# Mutating a nanobody against acylphosphatase

The target, acylphosphatase: METRKLIVSGIVQGVGFRWSTQALANKMNIPGTVKNNPDGTVTIYLQGESSDIDHFIEKLPSASGFAHIENIEQESVPSVEKMHDFHVLY

The starting nanobody, numbered sequentially along the chain: QVQLVESGGALVQPGGSLRLSCAASGRTDSIQSVRWYRQAPGKEREWVAYILLPNGLTLYEDSVKGRFTISRDDARNTVYLQMNSLKPEDTAVYYCAAVDERDDEVYEYWGQGTQVTVSS

In silico complex, binder last:
């Protein structure tokens, strides 16, 4: 079990991407968060098994019909608290 | 409940310039982003330029970077695409699309398109 931080760049704000991300996470039962950043990127946190997170990332580009992902930067980060569901943050 | 109308398409010579307009009417206050797309005959529609309306951030497809500029005039509810140094491969029908995000609902609206032809 790990917590993974994603920084997603591209056409990812103002195109419904946070909601598509939440819908995918709920379908795959992966808790975490998604938030728009001031620089136009999106930060996603996912908590779970590495293989489930990898599968999520593989599906993410096709989950959003309006977004265009240019790059996903990833890093494993310390798990401070166990998450139970997936939230859109503001 | 948003209508988009593109205008400004024309026949131009290579190296010429055009400015396209995407005028929005209706309930435009929740529009979050606007994109320009183009579609050449026999090809798939491709995105060209994007603007995020809350902060003005712009992105461009690689083949138009440095030649095209997307901008907006909020007072007129209009987004522009300034196209410079036009090439024959820029020939296409140009469409604007706007995205309306309300709560967890997402709607996309499209204009009817405007024809740009670059040939000598």
């Amino acid at each position: 079990m790990e917590t993974r931080k994603l920084i997603v760049s591209g056409i990812v704000q103002g195109v419904g991407f946070r909601w598509s991300t939440q819908a995918l996470a709920n379908k795959m039962n992966i808790p975490g968060t998604v938030k728009n950043n001031p620089d136009g990127t999106v930060t996603i946190y996912l908590q779970g098994e590495s293989s489930d997170i990898d599968h999520f990332i593989e599906k993410l580009p096709s989950a959003s019909g309006f977004a265009h992902i240019e790059n996903i930067e990833q890093e494993s980060v310390p798990s401070v608290e166990k998450m139970h569901d997936f939230h859109v943050l503001y | 409940q948003v209508q988009l109308v593109e205008s400004g398409g024309a026949l131009v010579q290579p190296g010429g310039s055009l400015r396209l307009s995407c005028a929005a009417s209706g309930r435009t206050d929740s529009i979050q982003s606007v994109r320009w797309y183009r579609q050449a005959p026999g090809k798939e529609r491709e995105w060209v330029a994007y603007i995020l309306l809350p902060n003005g951030l712009t992105l461009y497809e690689d083949s138009v970077k440095g030649r095209f500029t997307i901008s907006r005039d909020d007072a007129r509810n209009t987004v522009y695409l300034q196209m410079n140094s036009l090439k024959p491969e820029d020939t296409a029908v140009y469409y604007c699309a706007a995205v309306d995000e309300r709560d967890d609902e997402v709607y996309e609206y499209w204009g009817q398109g405007t024809q740009v032809t670059v040939s000598s």

All structures and mutation effects came from computational predictions, not measurements.

## R35F+V99T

Predicted affinity was about level with that of the starting design, which remained the reference. In CDR1, R35 had hydrogen-bonded to the backbone of target F66, whereas F35 packed against target I11, V15 and F66. In CDR3, T99 traded valine's contact with target V15 for one with F66 and a hydrogen bond to the G14 backbone.

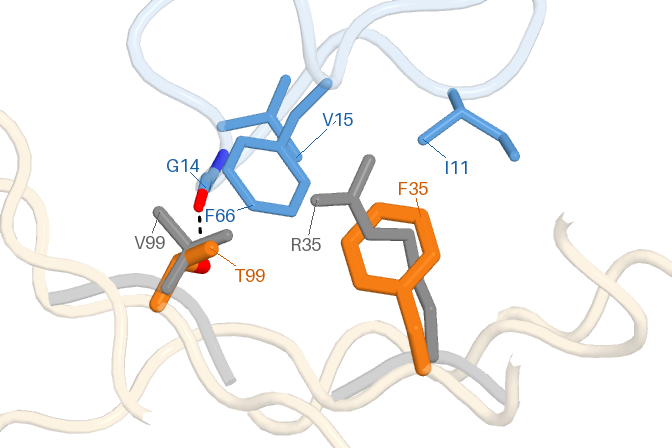
R35F+V99T, with old side chains in gray, new ones in orange, and target I11, G14, V15 and F66 in blue. Only one of the repeated predictions is pictured each time, with dashes for its possible hydrogen bonds; the text follows the consensus of the predictions, so the two can differ.

## S33N+L52I

This mutant was a far poorer predicted binder. Binder S33 had hydrogen-bonded to the backbone of target G14, and L52 in CDR2 had rested against target Q13. Asparagine may be too large for serine's place, but the mutant could not be placed reliably on the target, and neither mutation could be blamed alone.

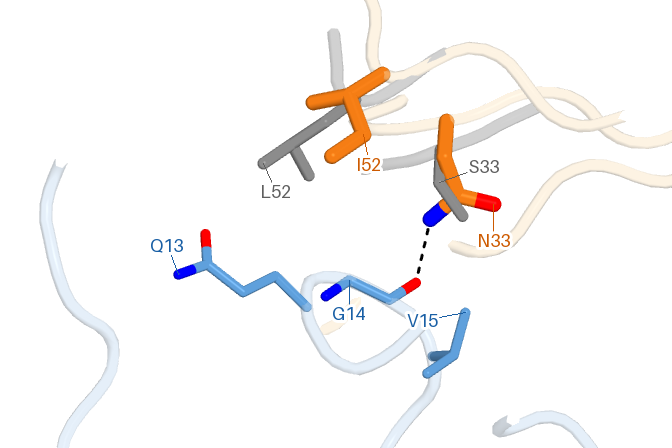
S33N+L52I beside target Q13, G14 and V15.

## E101F+V106R

The pair left predicted binding essentially unchanged. In CDR3, E101 had hydrogen-bonded to the target backbone at V15 and G16 and formed a salt bridge with R18; F101 found no lasting contact. Binder R106 lay against target W19, where valine had touched G16 and F66. Binder D104 took over the salt bridge to R18, which may have offset the losses.

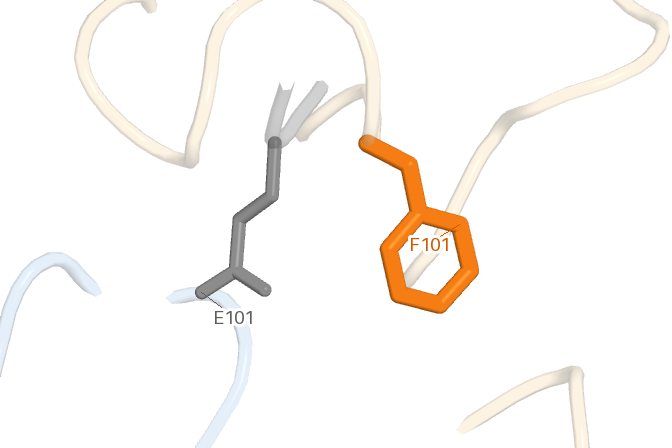
E101F, with the old binder overlaid on the new pose and no target residue near enough to draw.

## V99D

Predicted affinity decreased. Like valine, D99 touched target V15, but binder R35 lost its hydrogen bond to the target F66 backbone. A carboxylate beside a hydrophobic side chain probably gave up water without gaining a polar partner.

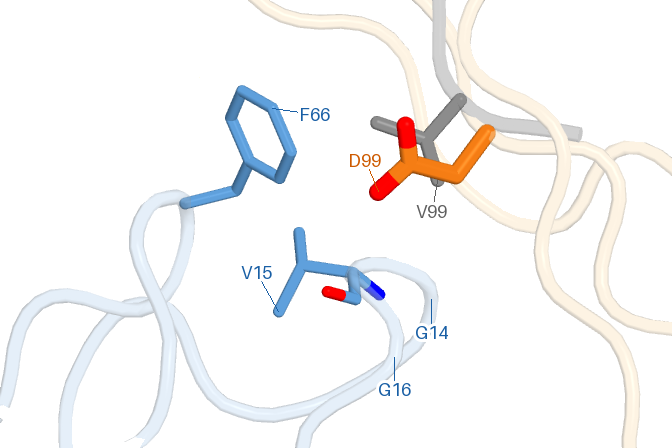
V99D near target G14, V15, G16 and F66.

## V106E

This mutation was predicted to impair binding. E106 kept valine's contact with target G16 and added a hydrogen bond to S20, but no longer packed against F66. Binder D104 also lost contact with target W19. One new hydrogen bond apparently did not repay the lost packing.

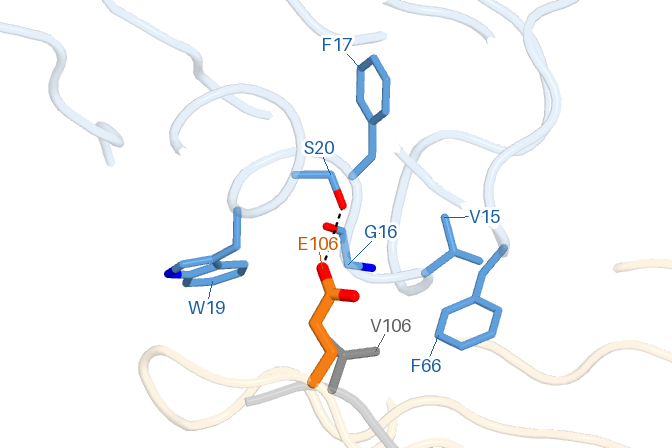
V106E among target residues including G16, W19, S20 and F66.

## Y50M

The mutant underperformed severely in silico. In CDR2, Y50 had both packed against target I11 and hydrogen-bonded to the Q13 backbone. Methionine lacks the rigid ring and hydroxyl that probably suited this double role, although its modelled complex was too uncertain to interpret.

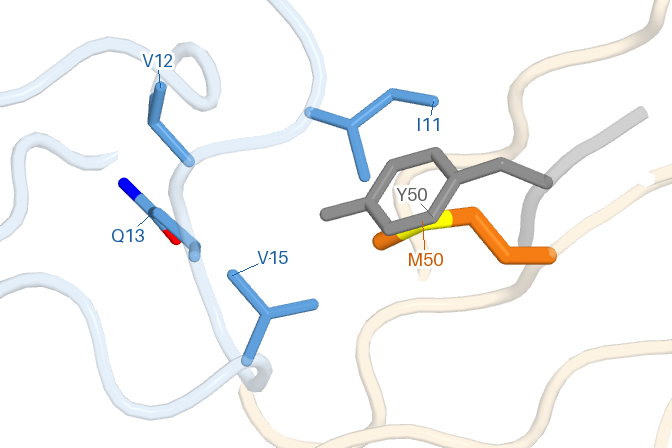
Y50M beside target I11, V12, Q13 and V15.

## R35F

On its own, R35F increased predicted affinity and became the new reference. Arginine's backbone hydrogen bond gave way to packing against target I11, V15 and F66, and binder W110 also reached F66. An aromatic ring likely suited this hydrophobic patch better than a charge did, even though binder S33, V99 and V106 each lost some packing. The comparison also suggested that V99T had cancelled this benefit in the earlier pair.

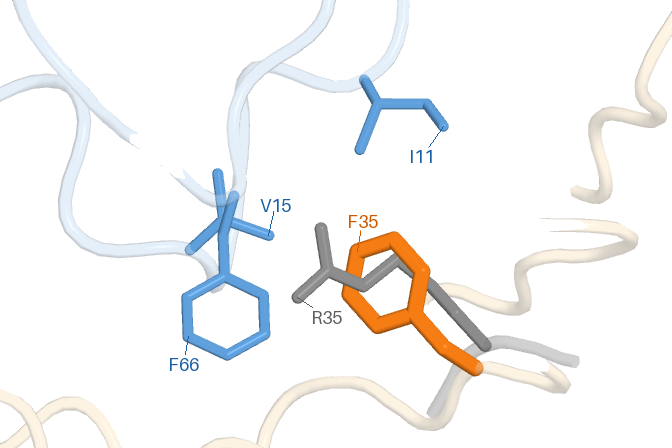
R35F with target I11, V15 and F66.

## V99Q

Added to the R35F reference, V99Q gave a poorer predicted binder. Glutamine touched target F66, as valine did in this background, but binder F35 and W110 both lost their contacts with that ring. The longer, polar side chain may have disturbed the aromatic cluster.

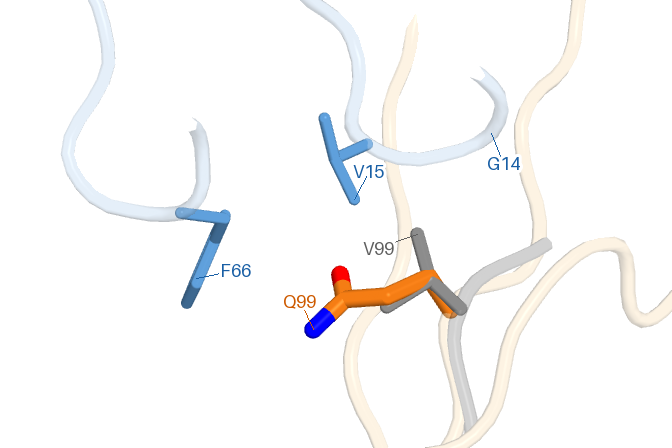
V99Q near target G14, V15 and F66.

## D103I

Predicted affinity held steady, and the mutation was not kept. The backbone of binder D103 had hydrogen-bonded to target W19. I103 packed against W19 instead, while binder R102 supplied a backbone hydrogen bond and D104 lost its packing. CDR3 seemed to have exchanged contacts of similar worth.

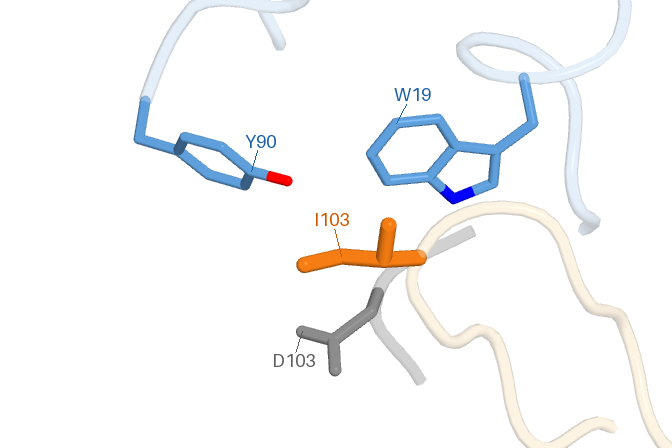
D103I beside target W19 and Y90.

## Q32N+D104R

This mutant outperformed the reference in silico and replaced it. In CDR1, N32 touched target G14 just as glutamine had. R104 retained aspartate's contact with target W19, reached V88 and hydrogen-bonded to Q22. Binder E101 also gained hydrogen bonds to target G14 and W19, while binder D103 lost its bond to W19. Arginine's reach offered a plausible explanation, but neither mutation was tested alone.

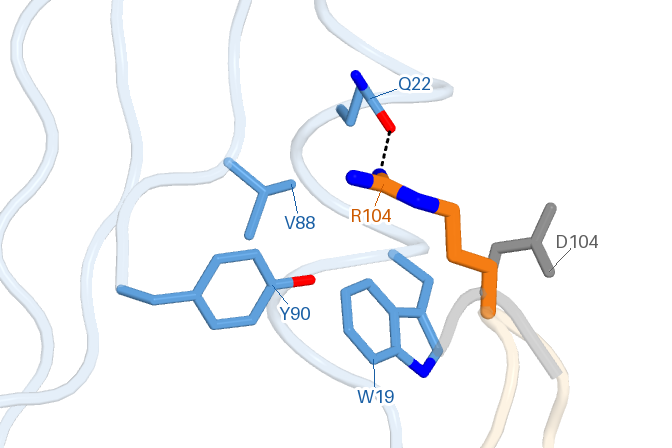
D104R with target W19, Q22, V88 and Y90.

## Y50R+L52V

Predicted affinity decreased sharply, and no dependable binding orientation emerged. Binder Y50 had engaged target I11 and the Q13 backbone, with L52 also leaning on Q13. As with Y50M, losing the tyrosine was a likely cause, though the shorter V52 may have contributed.

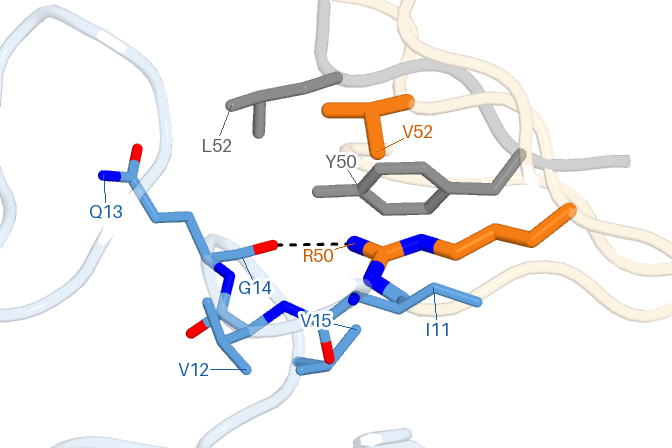
Y50R+L52V along target residues I11 to V15.

## E108P

The mutant was expected to be a weaker binder. P108 still touched target F66, as glutamate had, but binder Y37 lost its contact there, and E101 lost its hydrogen bonds to target G14 and W19. Proline restricts the backbone and may have shifted the rest of CDR3.

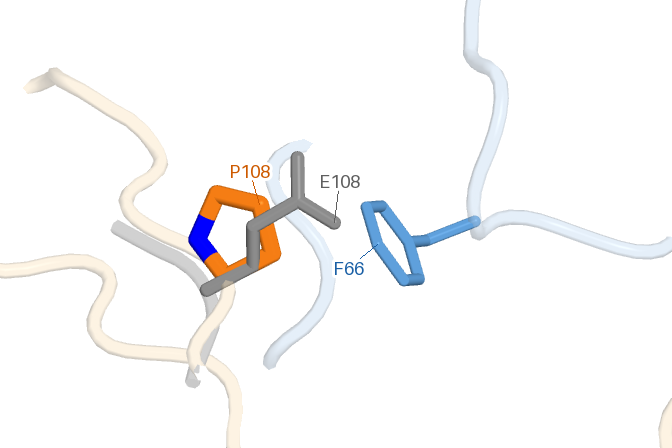
E108P next to target F66.

## E101Y+V106W

These mutations were predicted to impair binding greatly. Binder E101 had bonded to the target backbone from G14 to G16 and paired with R18, whereas Y101 only grazed target W19. W106 covered target G14, V15, G16 and W19, where valine had made little contact, and binder R104 lost its hold on W19 and Q22. Added bulk apparently could not replace the polar network. Unlike in E101F+V106R, no binder D104 was available to take over the salt bridge, which may explain the different outcome.

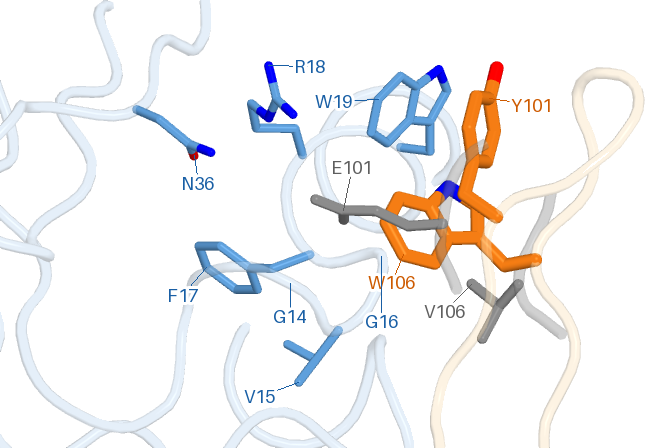
E101Y+V106W near target residues G14 to W19 and N36.

## F35R+E108D

A much poorer predicted binder resulted. The restored R35 scarcely reached target I11, V15 and F66, all of which phenylalanine had packed against. D108 preserved glutamate's contact with target F66, although binder Y37 lost its own. The outcome agreed with the earlier benefit of R35F, but the share due to E108D remained unknown.

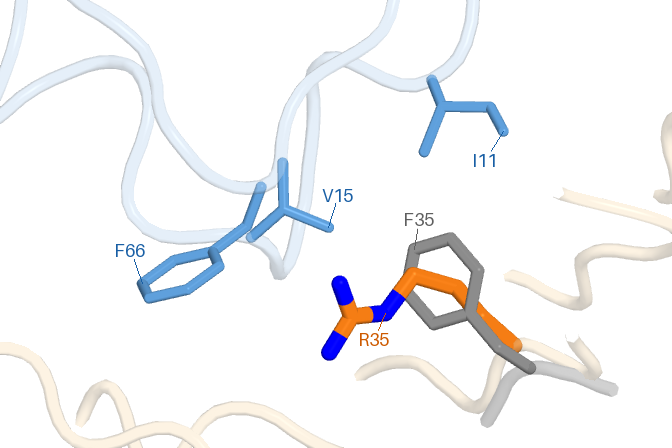
F35R with target I11, V15 and F66.

## L52I+V99Y

This mutant underperformed by a wide margin in silico. I52 kept leucine's contact with target Q13. Y99 touched target F66 but no longer V15, while binder F35 and Y37 lost F66 and binder W47 lost target H68. Tyrosine may have crowded the cluster, although L52I, present in both this pair and S33N+L52I, could also have been costly.

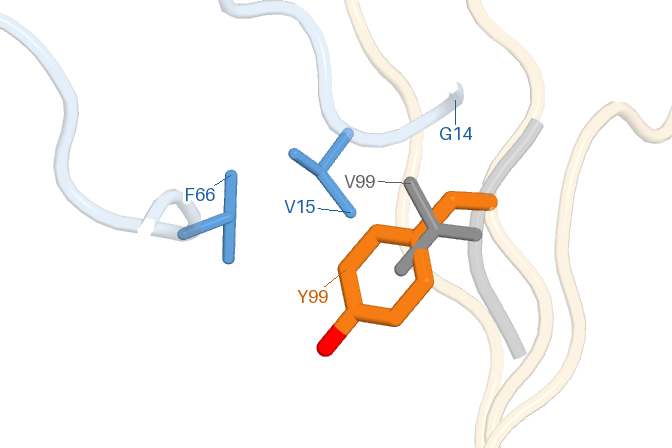
V99Y near target G14, V15 and F66.

## L52N

Predicted binding hardly changed, so the reference stood. N52 packed against target Q13 as leucine had, and both it and binder N55 gained hydrogen bonds to that residue. Binder E101 lost its bond to target G14. The new bonds may only have balanced that loss and the cost of displacing water.

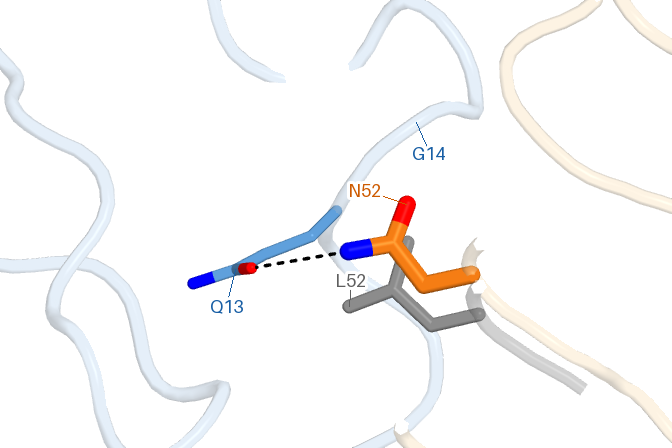
L52N beside target Q13 and G14.

## Q32N+R35F+D104R and what the target favored

The best design carried Q32N+R35F+D104R and was a far better predicted binder than the starting nanobody.

Its sequence: QVQLVESGGALVQPGGSLRLSCAASGRTDSINSVFWYRQAPGKEREWVAYILLPNGLTLYEDSVKGRFTISRDDARNTVYLQMNSLKPEDTAVYYCAAVDERDREVYEYWGQGTQVTVSS

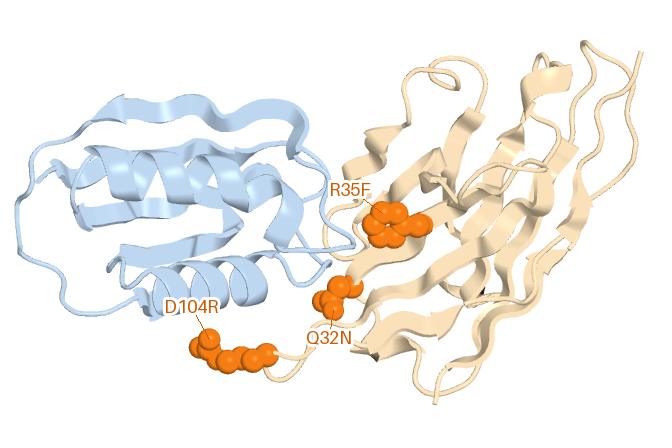
The final complex, with the target in pale blue, the binder in pale orange and the Q32N+R35F+D104R side chains as orange spheres.

The predictions favored hydrophobic cover for target I11, V15 and F66: an aromatic ring at binder position 35 and a compact, nonpolar valine at 99, supported by Y37, W47 and W110. Along the target backbone from Q13 to G16, they favored hydrogen-bonding partners, supplied by binder Y50, S33 and E101, the last also pairing with target R18. A long arginine at binder position 104, reaching target W19, Q22 and V88, was favored together with binder N32.

Binder positions 52 and 103 tolerated asparagine and isoleucine, respectively, without gain. The predictions disfavored replacing binder Y50, placing charged or larger side chains at 99, and introducing glutamate at 106 or proline at 108. They also disfavored bulky aromatics at 101 and 106 together, which left target R18 without its acidic partner.